# Substitutions in a minibinder against an NfeD-like domain

The binder covers a patch of strands and adjoining loops on an NfeD-like C-terminal domain-containing protein from unclassified Leptolyngbyaceae. This surface mixes nonpolar tryptophan and isoleucine side chains with polar threonine and charged arginine and glutamate.

Target sequence: MMSPFNKAPMQPYFCSFDNEAVVGEVVQQGKIWRVKYEGTWWTARSVQPLILNPGDVVYVVGRQRITLIIQP

Starting binder sequence: SSSEAAALERALILLLNEILKGIRENGAKTAGEKERVVRQVVKTSEGKKYVKRIAAMSDDELEAGIKQLLEPDDPDLVRAAVKVLKSAAAEAR

Predicted complex (target, then binder):
Amino acid sequence: MMSPFNKAPMQPYFCSFDNEAVVGEVVQQGKIWRVKYEGTWWTARSVQPLILNPGDVVYVVGRQRITLIIQP
Amino acid sequence: SSSEAAALERALILLLNEILKGIRENGAKTAGEKERVVRQVVKTSEGKKYVKRIAAMSDDELEAGIKQLLEPDDPDLVRAAVKVLKSAAAEAR
Repeated sequence: MMSPFNKAPMQPYFCSFDNEAVVGEVVQQGKIWRVKYEGTWWTARSVQPLILNPGDVVYVVGRQRITLIIQP
Repeated sequence: SSSEAAALERALILLLNEILKGIRENGAKTAGEKERVVRQVVKTSEGKKYVKRIAAMSDDELEAGIKQLLEPDDPDLVRAAVKVLKSAAAEAR
């Protein structure tokens, strides 16, 4: 048996068919948002500056700690 | 198995997300305020659900998971989460 904390990164499993999330709040435009992903709210950031508005669909491509990494 | 470990990690992440939301909403600044928020979150219906799932983790696994997942720049929150979640998980067992 393996600890969940020495295993593969995040796996989607119930609210999103794949890695889709929906922007709900702009925290700092271009950098930080809150998104609905797999049934709850997450802080999300991007590697490159983006302009995203509430309702936009984005894609989770990674996670650092509990912060999602997203792209359009 | 691998699927079970992923489900446990997800439950812990979701619980910590609820905790961080509670910290923000309550403006918790001191160690005592942060501990109070964590205690509140674990008693909500959503919090109880996640605690029941993470109760399958050992204390060592739980502590390691919390420390890997929360930012280390808030040691009061890390300590509060470790303390309260271990206790809540033990009660749920």

In the starting design, helix 1 of the binder supplies most of the contacts, while helix 4 and the following loop meet target Arg65 and Ile66. All structures here, and all judgments of whether a substitution helps, harms or preserves binding, are computed rather than measured. Each round modifies the running best, initially the starting design.

## Round 1: p.Ala6Gly/p.Arg10Tyr

What do a glycine and a tyrosine early in helix 1 do? Together they are computed to be about neutral. Binder position 6 has no stable contact with the target before or after. Tyr10 trades the arginine's salt bridge to target Glu38 for a hydrogen bond and rests against target Trp42.

Elsewhere, binder Glu9 loses its salt bridge to target Arg63, and binder Glu25 comes near the like-charged Glu25 of the target. Gains and losses may cancel, and the starting design is kept.

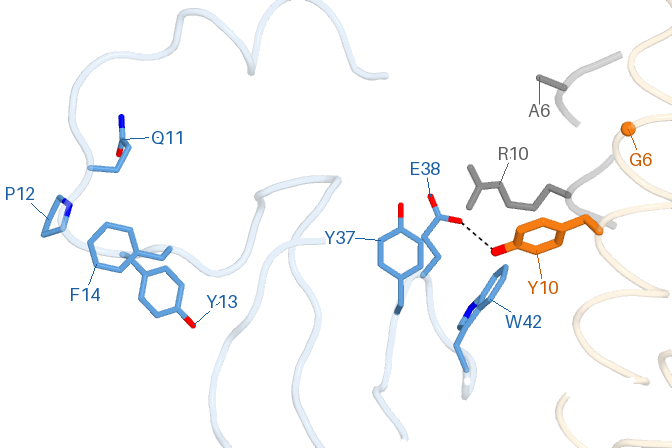
Close-up of p.Ala6Gly/p.Arg10Tyr, with old side chains in gray, new ones in orange and target residues, including Tyr37, Glu38 and Trp42, in blue. The close-ups each come from a single predicted structure, whose polar contacts are dashed; the text follows the consensus of the predictions, so the two can differ.

## Round 2: p.Ala6Glu/p.Arg10Gln

How do glutamate and glutamine fare at the same positions? They are predicted to diminish binding and are set aside. The variant cannot be placed reliably on the target, so its contacts are unknown. Glutamine lacks the charge that pairs binder Arg10 with target Glu38, and an added acid at position 6 may be unwelcome near that region.

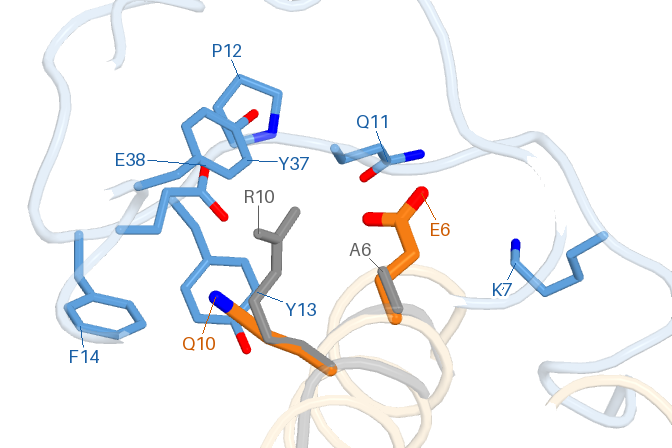
The p.Ala6Glu/p.Arg10Gln variant laid onto the earlier pose, with target residues including Tyr13, Tyr37 and Glu38.

## Round 3: p.Glu9Ile/p.Asn17Val

What follows when two polar residues of helix 1 become nonpolar? The pair is computed to be unfavorable and is dropped. In the running best, Glu9 forms a salt bridge with target Arg63, and Asn17 lies against target Trp42 and Ile66. No dependable pose emerges for the variant. Both replacements are beta-branched, which may strain the helix, and the charge pairing is no longer possible.

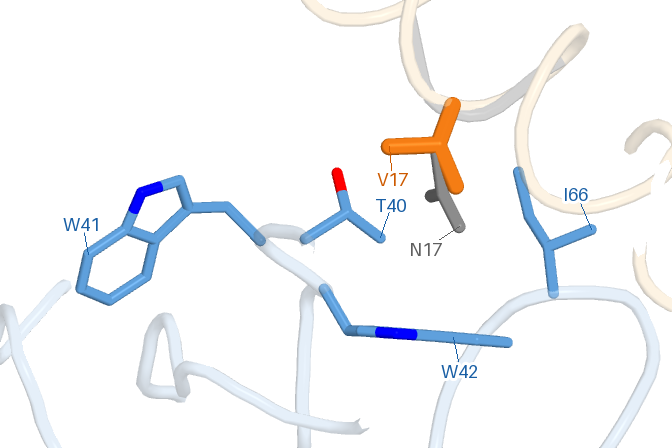
The p.Asn17Val substitution superimposed on the earlier pose, beside target Thr40, Trp41, Trp42 and Ile66.

## Round 4: p.Ala5Ile/p.Leu20Phe

How does helix 1 respond to larger nonpolar side chains? These substitutions are predicted to diminish binding, so neither is kept. Binder Ala5 has no lasting target contact, whereas Leu20 sits against target Ile66. A rigid aromatic ring might fit there less well than leucine, but the variant's placement is too uncertain to tell.

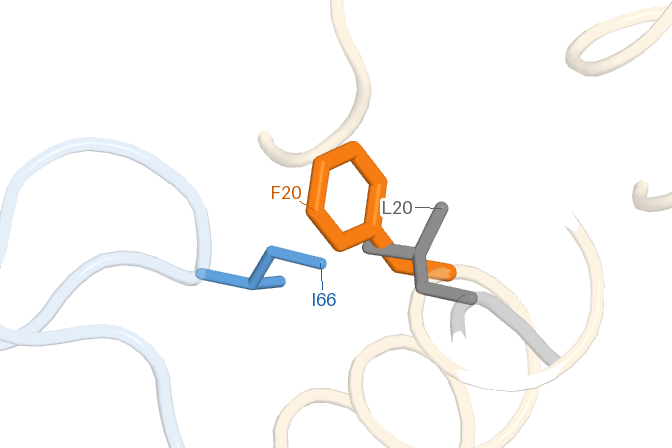
The p.Leu20Phe substitution next to target Ile66.

## Round 5: p.Arg24His/p.Leu69Val

What comes of histidine in helix 1 and valine in helix 4? The combination is computed to be unfavorable, and the starting design stands. Binder Arg24 pairs with target Glu25 while lying near the like-charged target Arg34, and binder Leu69 leans on target Arg65 and Ile66. The shorter replacements may fail to reach these partners, although there is no trustworthy pose to confirm it.

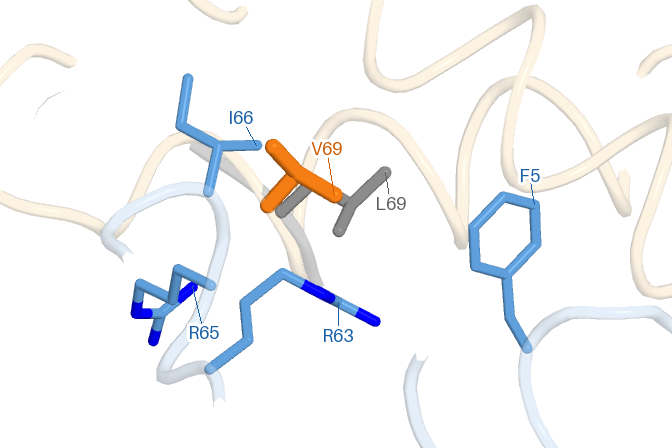
The p.Leu69Val substitution overlaid on the earlier pose, with target Phe5, Arg63, Arg65 and Ile66.

## Round 6: p.Ala92Leu

What does leucine do near the end of helix 5? It is predicted to leave binding about the same and is not carried forward. Neither alanine nor leucine steadily touches the target here, which probably explains why the extra bulk matters little.

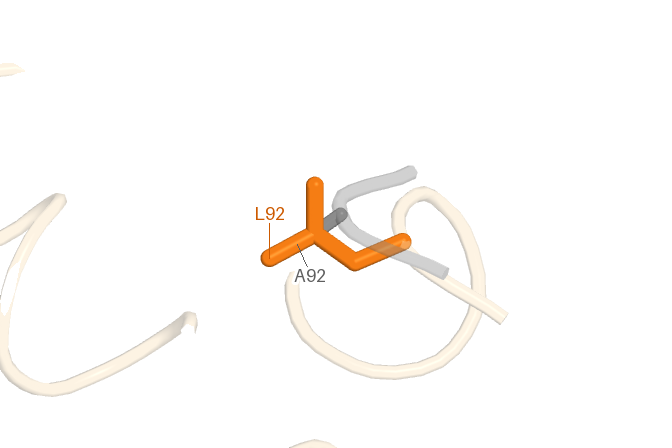
The p.Ala92Leu substitution, with no target residue close enough to be drawn.

## Round 7: p.Gln68Trp

How does a tryptophan in helix 4 fare? It is computed to be roughly neutral, leaving the running best unchanged. Binder position 68 keeps its backbone hydrogen bond to target Arg65, and the new ring settles against that arginine. Binder Leu70, however, loses its own backbone hydrogen bond to the same residue, perhaps offsetting the added packing.

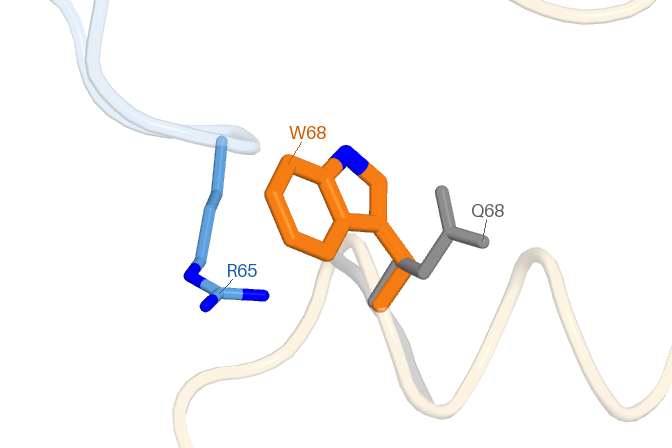
The p.Gln68Trp substitution beside target Arg65, with the old binder laid onto the new pose.

## Round 8: p.Leu20Asp/p.Glu71Asp

What happens with aspartate both in helix 1 and in the loop after helix 4? The pair is predicted to boost binding greatly, and this variant becomes the running best. Like the leucine it replaces, Asp20 touches target Ile66, but it also forms a salt bridge with target Arg34. Asp71 only grazes target Arg65, giving up the packing and salt bridge of the longer glutamate.

The binder also shifts. Its Asn17 gains a hydrogen bond to the backbone of target Trp41, its Lys21 to target Thr40, and its Arg24 to target Thr43. In exchange, binder Glu9 loses its salt bridge to target Arg63, binder Ile13 leaves target Ile66, and binder Leu14 leaves target Thr40. Asp20 plausibly anchors this more polar arrangement along the strands, but neither substitution is tested alone, so the credit belongs to the pair.

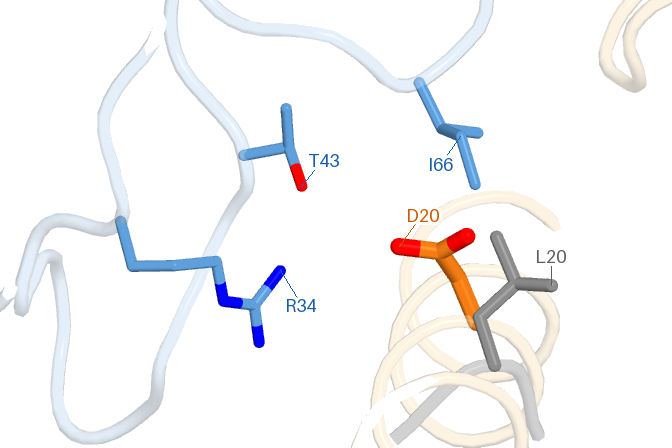
The p.Leu20Asp substitution with target Arg34, Thr43 and Ile66.

## Round 9: p.Leu16Glu/p.Glu18Asp

What results from adding one acid to helix 1 and shortening another? The change is computed to be strongly unfavorable and is discarded. In the running best, Leu16 rests on target Ile66 and Glu18 hydrogen-bonds to target Thr40. The variant has no reliable pose, but a charge may suit the isoleucine poorly, and aspartate may fall short of the threonine.

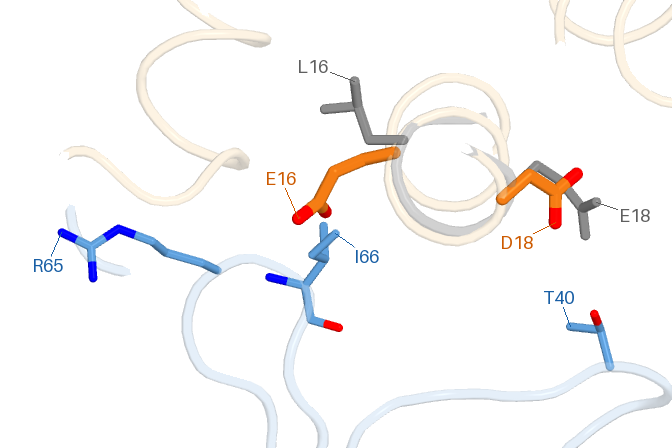
The p.Leu16Glu/p.Glu18Asp variant placed on the earlier pose, with target Thr40, Arg65 and Ile66.

## Round 10: p.Leu69Glu

What does a glutamate in helix 4 do on its own? It is predicted to diminish binding, so leucine stays. Binder Leu69 lies against target Arg65, whereas Glu69 forms a salt bridge with target Arg63. Binder Leu16 also loses touch with target Ile66. The new charge pair apparently does not repay the lost packing.

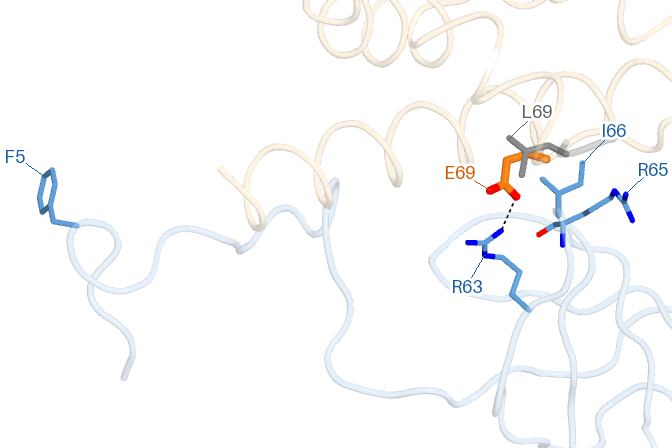
The p.Leu69Glu substitution among target Phe5, Arg63, Arg65 and Ile66.

## Round 11: p.Arg10Ala/p.Arg24Lys

What if two arginines of helix 1 become alanine and lysine? This is predicted to diminish binding sharply and is not adopted. Arg10 has no persistent contact in the running best, while Arg24 lies along target Arg34 and hydrogen-bonds to target Thr43. Lysine keeps the charge but lacks the flat guanidinium group that may support those contacts. Position 24 is thus the likelier cause, though the substitutions come together and the new pose is unresolved.

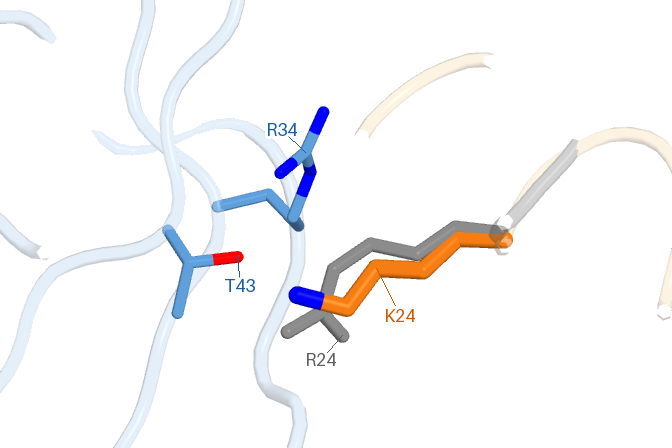
The p.Arg24Lys substitution mapped onto the earlier pose, near target Arg34 and Thr43.

## Round 12: p.Leu16Ser/p.Leu69Asp

How do small polar residues fare in place of leucines in helices 1 and 4? They are computed to be highly unfavorable, and both leucines remain. Ser16 scarcely reaches target Ile66, which Leu16 rests on, and position 69 moves from target Arg65 to Ile66. Binder Gln68 regains a backbone hydrogen bond to target Arg65, but binder Asp20 loses its salt bridge to target Arg34. The leucines may help hold the binder where that bridge can form.

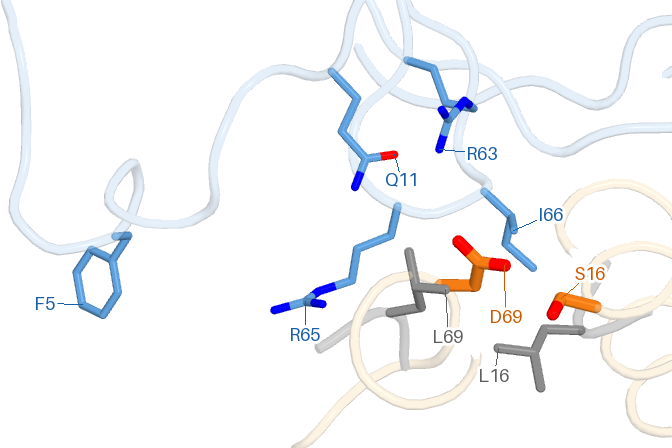
The p.Leu16Ser/p.Leu69Asp substitutions with target residues including Arg63, Arg65 and Ile66.

## Round 13: p.Leu16Pro/p.Asp71Lys

What is the effect of proline in helix 1 with a charge reversal in the loop? The pair is predicted to diminish binding severely and is left behind. In the running best, Leu16 meets target Ile66 and Asp71 just brushes target Arg65. Proline may disrupt the helix, and lysine may repel that arginine, but the variant yields no convincing pose in which to check either idea.

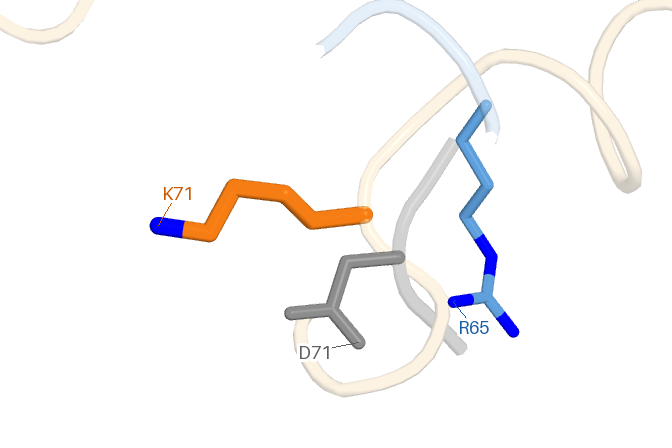
The p.Asp71Lys substitution laid onto the earlier pose, beside target Arg65.

## Round 14: p.Asn17Asp/p.Lys21Val

What do aspartate and valine do on successive turns of helix 1? They are computed to be very unfavorable, so the running best holds. Binder Asn17 touches target Trp42 and hydrogen-bonds to the backbone of target Trp41, while binder Lys21 bonds to target Thr40. Neither a charged aspartate nor a valine side chain can donate a hydrogen bond. That could explain the result, although the variant's contacts remain undetermined.

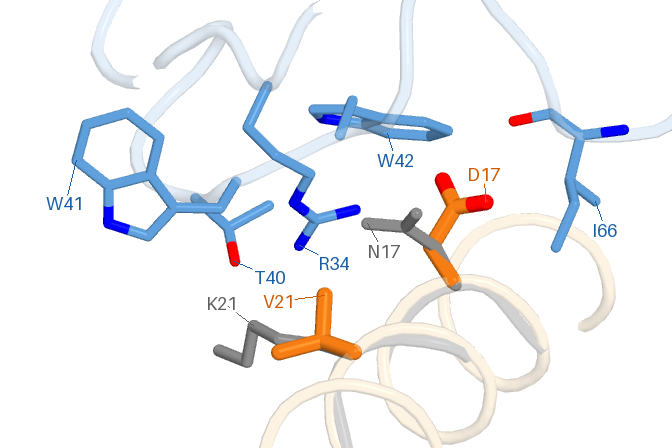
The p.Asn17Asp/p.Lys21Val variant superimposed on the earlier pose, with target Arg34, Thr40, Trp41, Trp42 and Ile66.

## Round 15: p.Arg24Ile

How does isoleucine fare late in helix 1? It is predicted to diminish binding markedly, and arginine is retained. Ile24 removes a positive charge from beside target Arg34, but it hardly contacts that residue and cannot replace the hydrogen bond to target Thr43.

The binder moves: its Asn17 switches from the backbone of target Trp41 to that of Ile66, and its Lys21 loses the bond to target Thr40. Arg24 therefore seems to keep the helix aligned, a benefit that outweighs any repulsion.

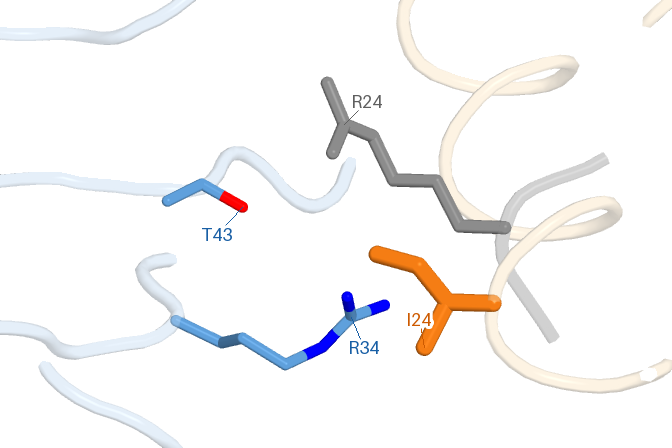
The p.Arg24Ile substitution with target Arg34 and Thr43.

## Round 16: p.Lys21Asn

What happens when a lysine in helix 1 becomes a short, neutral amide? The substitution is computed to be favorable and enters the running best. Asn21 preserves the lysine's hydrogen bond to target Thr40, bonds also to target Arg34 and the Trp41 backbone, and nestles against that tryptophan. Binder Leu16 loses its contact with target Ile66. An amide both donates and accepts hydrogen bonds, which probably suits this spot, and removing a positive charge near the target's arginine may also help.

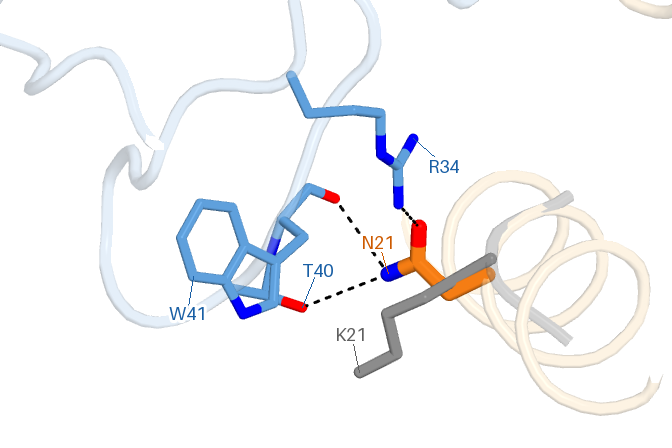
The p.Lys21Asn substitution with target Arg34, Thr40 and Trp41.

## The design carrying p.Leu20Asp/p.Lys21Asn/p.Glu71Asp

The best design overall combines the substitutions of rounds 8 and 16. It is predicted to bind far better than the starting design, and its interface is modelled with confidence.

Final binder sequence: SSSEAAALERALILLLNEIDNGIRENGAKTAGEKERVVRQVVKTSEGKKYVKRIAAMSDDELEAGIKQLLDPDDPDLVRAAVKVLKSAAAEAR

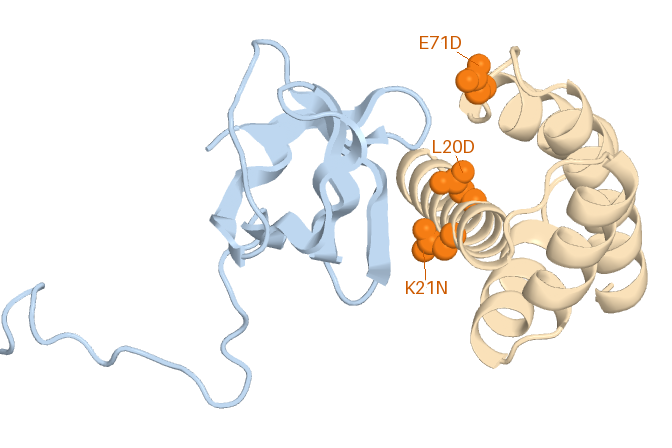
The whole final complex, with the target in pale blue, the binder in pale orange and the side chains of p.Leu20Asp/p.Lys21Asn/p.Glu71Asp as orange spheres.

## What this target wants from a binder

The predictions favor a helix that presents a polar face to the target's strands. This means an acid at binder position 20 for target Arg34, amides at 17 and 21 for the backbone of target Trp41, and arginine at 24 for target Thr43. Binder Glu18 and Asn21 also engage target Thr40. Single substitutions support the choices at 21 and 24, while those at 17, 18 and 20 rest on paired changes.

Around this center, the models favor nonpolar support, with binder Ile13 and Leu14 against target Trp42 and binder Leu69 against target Arg65. Binder Arg10 pairs with target Glu38 in the final design, though not in every model. Leucine also looks safest at binder position 16, although it is never changed alone and its contact with target Ile66 is absent at the end.

The predictions argue against acids at binder position 69, against replacing Arg24, and against combinations that remove the hydrogen-bond donors at 17 and 21 or put proline in helix 1. Extra bulk at 68 or 92 brings no computed gain, and a new salt bridge is not expected to guarantee one, so each should be weighed against the contacts it displaces.